The binder covered a patch of strands and loops on copper resistance protein C from Skermanella aerolata, where a phenylalanine and a valine offered nonpolar surface among polar and charged side chains. All structures and binding outcomes described here were computed predictions; none was measured experimentally.

Target sequence: MRGWIMALGLLAMIGLTGQAEAHAKLREASPAEGIVKSAPAEVIVTFTEALEPKFSKIEVTDSKGQRVDQGTAQAVPGEPARLAVALKPLAAGTYKVTWRVVSVDTHRSEGSYQFTVAP

Starting binder, a nanobody (VHH): QVQLQESGGGLVQPGGSLRLSCAASGSISNADSLGWYRQAPGKQREPVAISWGPDDTKYAEPVKGRFTISRDNAQNKVYLQMNSLKPEDTAVYYCWLRLRGARRPSWGQGTQVTVSS

Predicted complex (target, then binder):
């Protein structure tokens, strides 16, 4: 136990005790996978454990592979397991959200999902 | 749990170089991840470099191109080469590693790096 274990202890309070391979998993996404009625202004993703946001990325691309997110994903204040990234105005179409995240325990997770903005 | 001890810190002028060493009490060949964090006075601890393998390393943006992590599995050591040091690099530097199967990393005691004229 080290003097700044209080910071590590805080991180441990967020993590799940007892998981043998506690990789951050996508728990919730806004927009969710599937068809959405209107173009979202941002993507907000929630994971099962706290993240290192400076080593974590969320990218959103259109059907041509072009980035439609507006820069680096930001931690949501007070919610260390949530990242948000702003989007450019979106046309109707299908978009891919790709994440590559690092948890505070240095485990990595990556994945993707799609959402479609209805015409 | 492996015990970790850093060395190589000290006082250096801006533009100088230091090489930090981290000695482990046991084998590091089965570490899933390892790296370096730092904590400057009055700031939260931040990652400097994380390695998940020989070609799988990420660096914090302020240190990219200036710092290089390496490891010696035979001697159970992790290194941080720090070049072109700036006053903003002043911090206590901690090495850490997470062994395969472990839920949490092991941390060293830290070594002070001071970059000042």
């Amino acid at each position: 136990m080290r003097g700044w274990i209080m910071a590590l202890g805080l991180l441990a309070m967020i993590g799940l005790t007892g998981q043998a391979e506690a990789h951050a998993k996508l728990r919730e996404a806004s927009p969710a996978e599937g068809i959405v009625k209107s173009a979202p202004a941002e993507v907000i993703v929630t994971f099962t454990e706290a993240l290192e946001p400076k080593f974590s990325k969320i990218e959103v691309t259109d059907s041509k592979g072009q980035r439609v997110d507006q820069g680096t994903a930001q931690a949501v204040p007070g919610e260390p397991a949530r990242l948000a990234v702003a989007l450019k105005p979106l046309a109707a179409g299908t978009y891919k959200v790709t994440w590559r995240v690092v948890s505070v325990d240095t485990h990595r997770s990556e994945g993707s999902y799609q959402f479609t903005v209805a015409p | 749990q492996v015990q970790l001890q850093e060395s190589g810190g000290g006082l250096v002028q801006p533009g100088g170089s230091l090489r930090l060493s981290c000695a482990a009490s046991g084998s590091i060949s089965n570490a899933d991840s390892l790296g370096w964090y730092r904590q400057a006075p009055g700031k939260q601890r931040e990652p400097v470099a994380i390695s998940w393998g020989p070609d799988d390393t990420k660096y914090a943006e302020p240190v990219k191109g200036r710092f290089t992590i390496s490891r010696d599995n035979a001697q159970n050591k992790v290194y941080l080469q720090m070049n072109s040091l700036k006053p903003e690099d002043t911090a206590v530097y901690y090495c850490w590693l997470r062994l395969r199967g472990a839920r949490r990393p092991s941390w060293g005691q830290g070594t002070q790096v001071t970059v000042s004229s």

Residues were numbered sequentially along each chain, not by an antibody scheme. Initially, binder residues P47, I50, K58 and A60 gathered around target F55, while S33, W52, W96 and R98 converged on target T106. Salt bridges joined binder D56 to target R108 and binder E46 to target K54. A script chose the mutations and applied them to the working design, the best binder predicted up to that point.

The binder with W52F+A102Y+R104T was predicted to be a stronger hit than the starting design. In CDR2, F52 still lay against target V102 and R108, although it could not make tryptophan's hydrogen bond to the T106 backbone. In CDR3, Y102 and T104 only grazed the target. The pose shifted, and new hydrogen bonds linked binder R98 to the target T106 backbone and the binder R103 backbone to target H107. No mutation could be credited alone, and all three were carried forward.

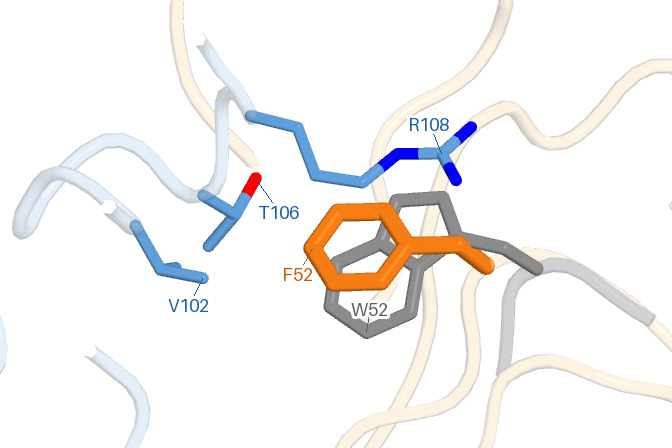
W52F beside target V102, T106 and R108, with the old side chain gray, the new one orange and target residues blue. Here and below, any dashes link polar atoms that lie close in one sampled model; the text goes by what most predictions agree on, which may be fewer bonds.

Predicted binding under S33L+I50L+R103N was severely impaired. In the working design, S33 of CDR1 hydrogen-bonded to target T106, I50 rested on F55, and R103 met A22 and H107. The mutant could not be placed reliably, so the fate of these contacts was unknown.

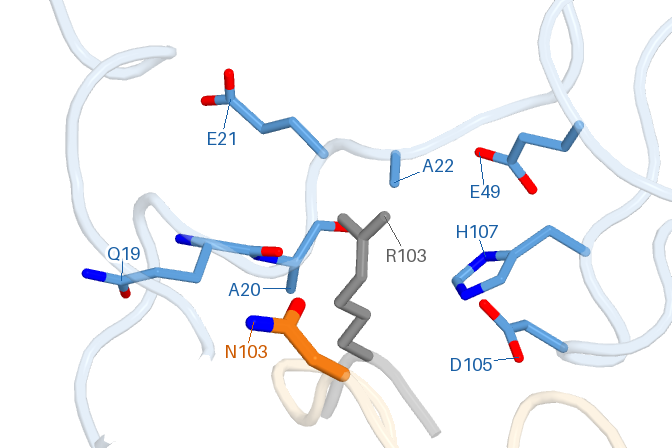
R103N laid onto the earlier pose, near target A22, E49 and H107.

According to the model, S33T+G101R+R103E probably impaired recognition of the target greatly. It added a methyl group beside target T106, put a positive charge at a CDR3 position with no steady contact, and reversed the charge near target A22. No dependable pose emerged to distinguish these effects.

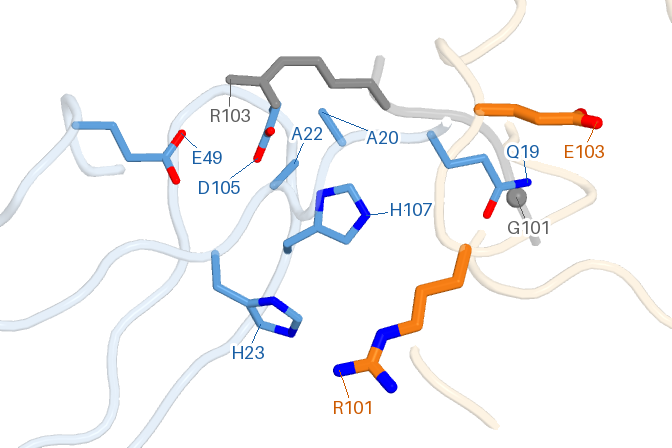
R103E and G101R with target A22, H23, E49 and D105.

Against the working design, S33H+Y59W+W96Y was predicted to make a far poorer binder. Both S33 and W96 had contacted target T106, whereas Y59 had only brushed F55. Disruption around T106 was therefore plausible, although the mutant's pose was too uncertain to confirm it.

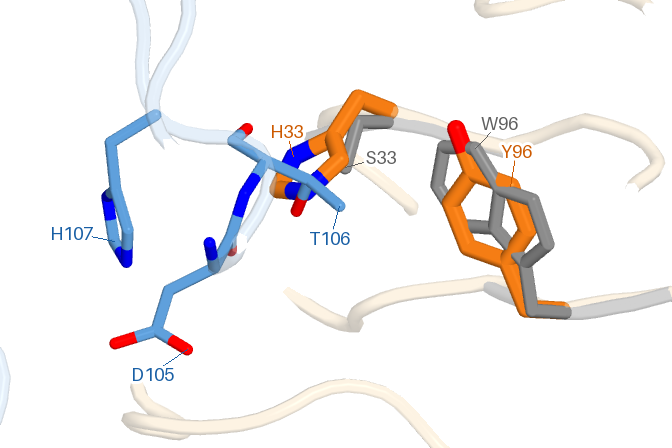
S33H and W96Y laid onto the earlier pose, beside target D105, T106 and H107.

The I50E+K58R+Y102F mutant was modelled as a much weaker hit, with no trustworthy pose. Binder I50 and K58 had both leaned on target F55. A carboxylate against that ring would be costly to desolvate, but the glutamate's effect was not isolated.

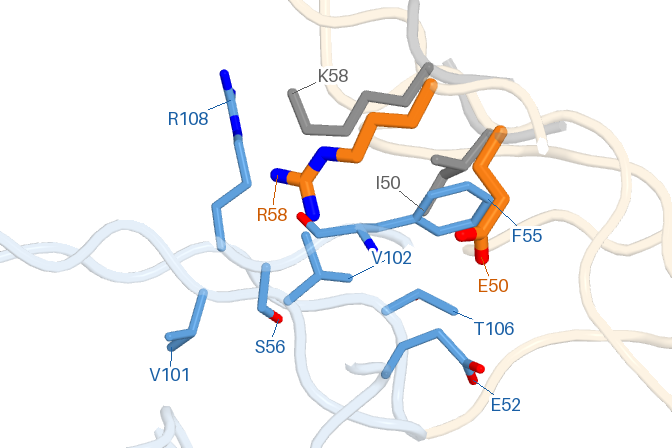
K58R and I50E laid onto the earlier pose, near target E52, F55 and V102.

Binding under S33T alone was predicted to suffer heavily, and the complex could not be modelled with confidence. Threonine retained a hydroxyl like the one serine offered to target T106, which suggested that its extra methyl group either did not fit or misdirected the hydrogen bond.

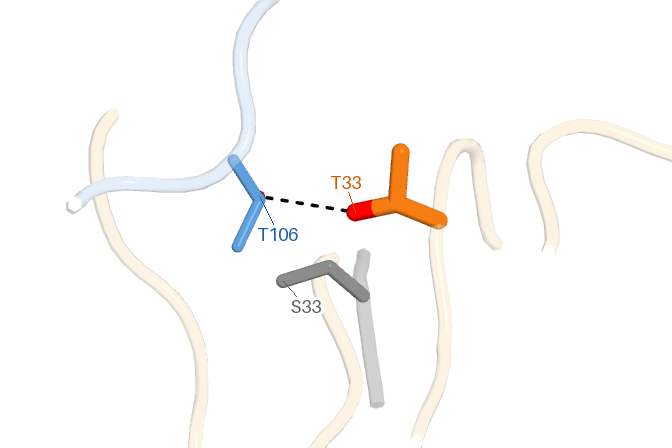
S33T beside target T106.

In the model, I50V+D56W+T104Y probably weakened recognition. Binder V50 stayed on target F55, Y104 settled against D105, and W56 spread across R100, R108 and E110, replacing the salt bridge to R108. The shifted pose also brought binder K58 near the like-charged target R100 and broke the hydrogen bond from binder R98 to the D105 backbone. The added packing apparently did not repay these polar costs.

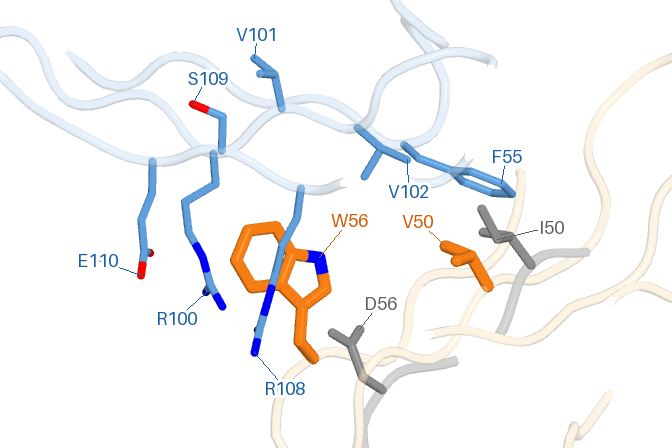
D56W and I50V with target F55, R100, R108 and E110.

T104A was predicted to leave binding essentially unchanged. Threonine had only skimmed target D105, and alanine made similarly marginal contact with target W4, so this CDR3 side chain seemed to contribute little. The working design kept T104.

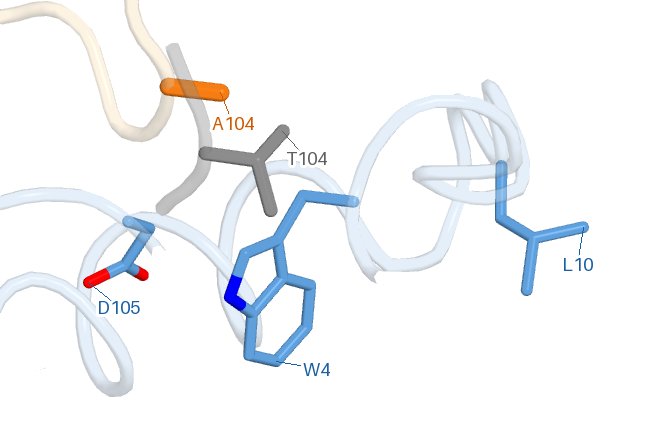
T104A with target W4, L10 and D105.

The binder carrying I50L+R103Y+T104N was computed to be a far weaker hit and had no well-defined pose. Since position 104 had tolerated alanine, the likelier causes were the altered branching against target F55 and the loss of arginine beside target A22, though neither was separated here.

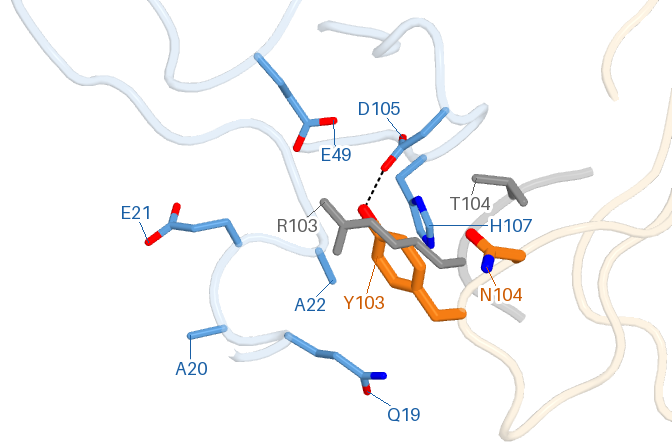
R103Y and T104N with target A22, E49, D105 and H107.

Predicted binding under K58I was improved. Both side chains lay against target F55, but isoleucine supplied a branched hydrocarbon surface without a charge, which probably suited the aromatic ring better. Binder I50 also gained contact with target T106. K58I entered the working design.

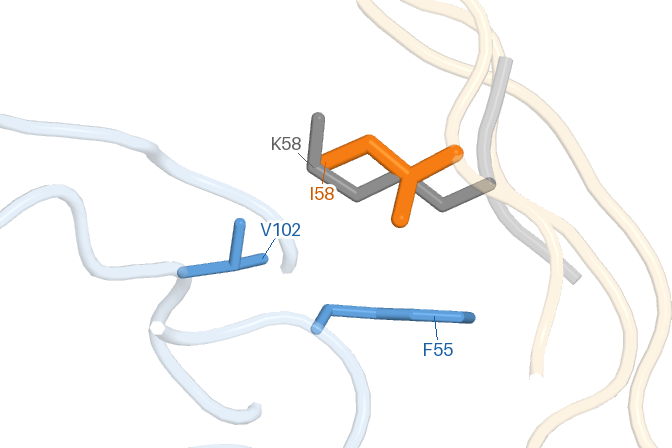
K58I beside target F55 and V102.

By the model's account, S33L probably damaged recognition severely, leaving no credible pose. Leucine removed the hydroxyl that had bonded to target T106 and added bulk. Together with the threonine result, this pointed to a tightly confined site.

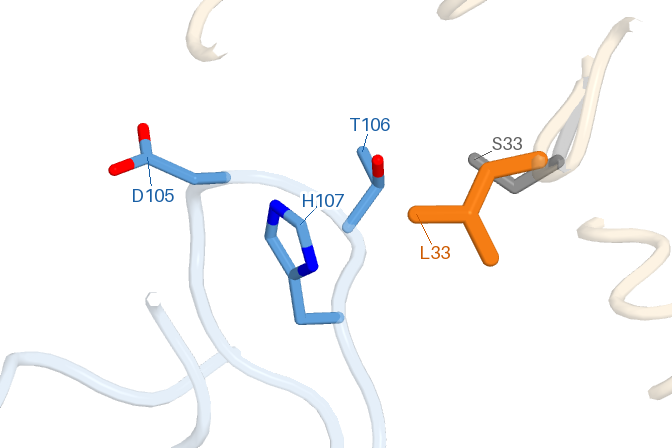
S33L laid onto the earlier pose, beside target D105, T106 and H107.

Relative to the working design, D56N was predicted to give a poorer binder. The salt bridge from this CDR2 position to target R108 became a hydrogen bond, and a bridge gained between binder E46 and target K54 did not compensate. Because asparagine and aspartate are nearly the same size, the negative charge itself appeared to matter.

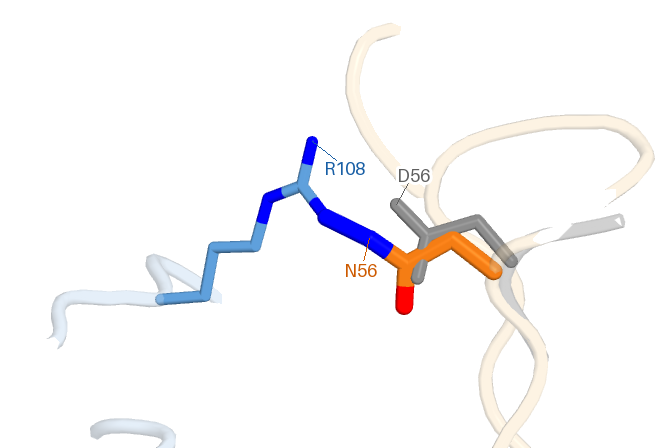
D56N beside target R108, with the old binder laid onto the new pose.

The R103L mutant was a weaker predicted hit. Its backbone still hydrogen-bonded to target H107, but the contact with target A22 disappeared, and the bridge from binder E46 to target K54 again formed without rescuing it. Arginine thus seemed to contribute through its side chain as well as its backbone.

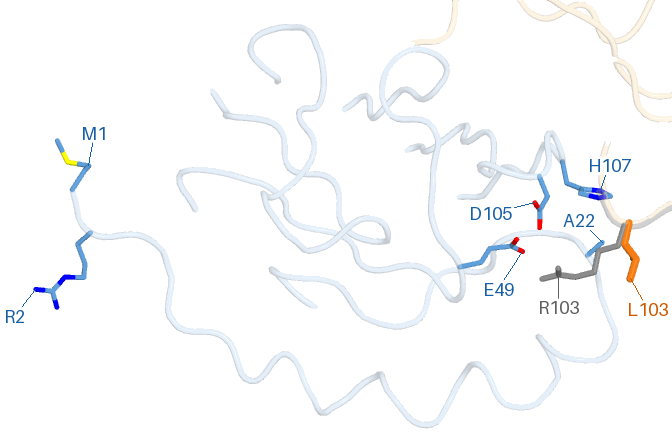
R103L with target A22, E49, D105 and H107.

Modelled binding under F52L was greatly impaired. Phenylalanine had spanned target V102 and R108, whereas leucine reached only R108, and the pose shifted. Hydrophobicity alone was apparently insufficient, and a broad, flat ring was probably needed to cover both strand residues.

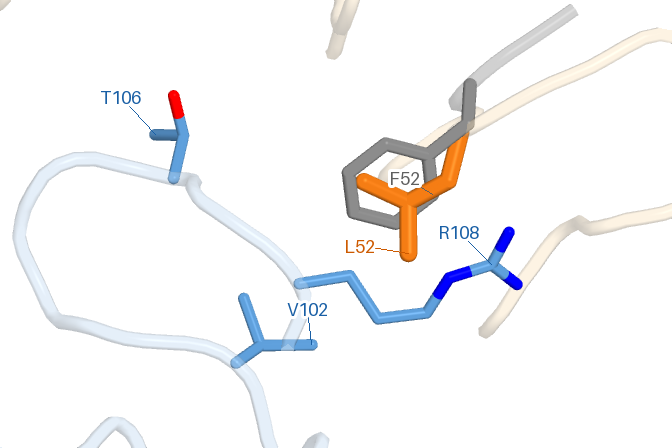
F52L beside target V102, T106 and R108.

The model indicated that S33K probably caused a large loss of recognition. A long, charged side chain replaced the small hydrogen-bonding partner of target T106, and no reliable placement was found. This again fitted a site with little room beyond that taken by serine.

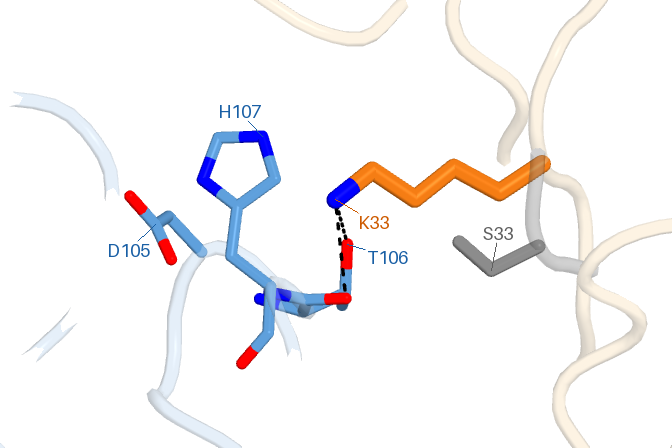
S33K with target D105, T106 and H107.

Compared with the working design, F52S was expected to yield a much poorer binder. Its pose was unresolved, but serine offered almost none of the surface that phenylalanine had laid on target V102 and R108, supporting the inference drawn from leucine.

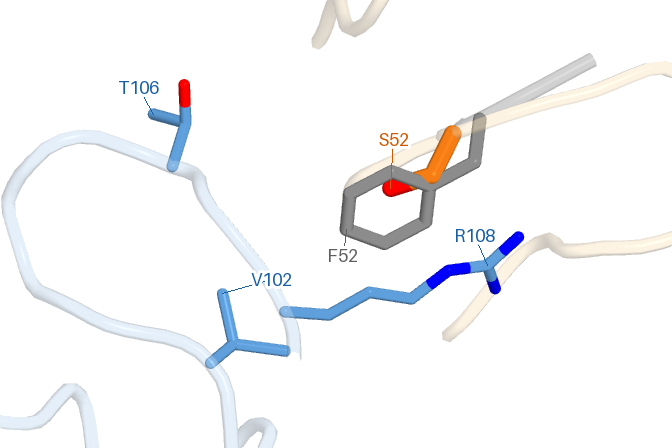
F52S laid onto the earlier pose, beside target V102, T106 and R108.

The binder with W96N was predicted to be a stronger hit than the working design. Tryptophan in CDR3 had pressed against target T106, which asparagine scarcely reached. Binder A60 regained contact with target F55, while binder Y37 lost its hydrogen bond to target E52, and binder P47 and I50 lost their contacts with K54 and T106, respectively. These changes did not readily explain the improvement. The mutation was retained.

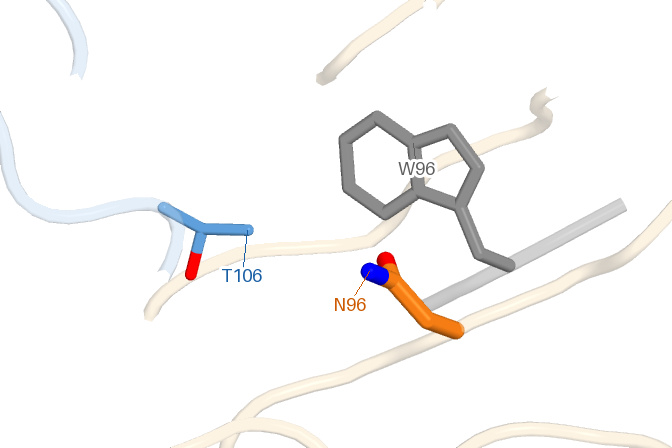
W96N beside target T106.

The best design overall therefore carried W52F+K58I+W96N+A102Y+R104T. It was predicted to bind far better than the starting nanobody, and its interface was modelled with confidence.

Final sequence: QVQLQESGGGLVQPGGSLRLSCAASGSISNADSLGWYRQAPGKQREPVAISFGPDDTIYAEPVKGRFTISRDNAQNKVYLQMNSLKPEDTAVYYCNLRLRGYRTPSWGQGTQVTVSS

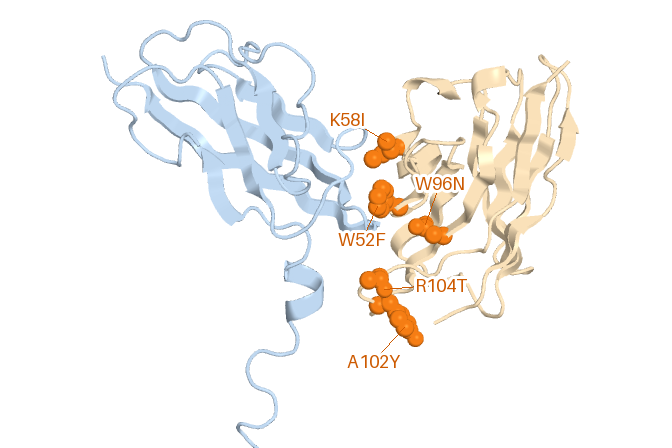
The final complex, with the target pale blue, the binder pale orange and side chains that differ from the start as orange spheres.

Taken together, the predictions favored a binder that covered the target's nonpolar side chains and made close polar contacts with the stretch from D105 to R108. Target F55 was best served by uncharged, nonpolar neighbors, namely binder P47, I50, I58 and A60. Target V102 and R108 called for an aromatic ring at binder position 52, and R108 also for a negative charge at 56. Around target T106 and H107, the favored arrangement was serine at binder position 33 and arginine at 103, alongside the hydrogen bonds of R98, which was never varied. Position 104 tolerated alanine, and position 96 did better with asparagine than with tryptophan. The changes to avoid, by these predictions, were enlarging residue 33 by even a methyl group, removing the ring at 52, neutralizing 56 and exchanging R103 for leucine, while mutations of I50, tested only in combination, warranted caution.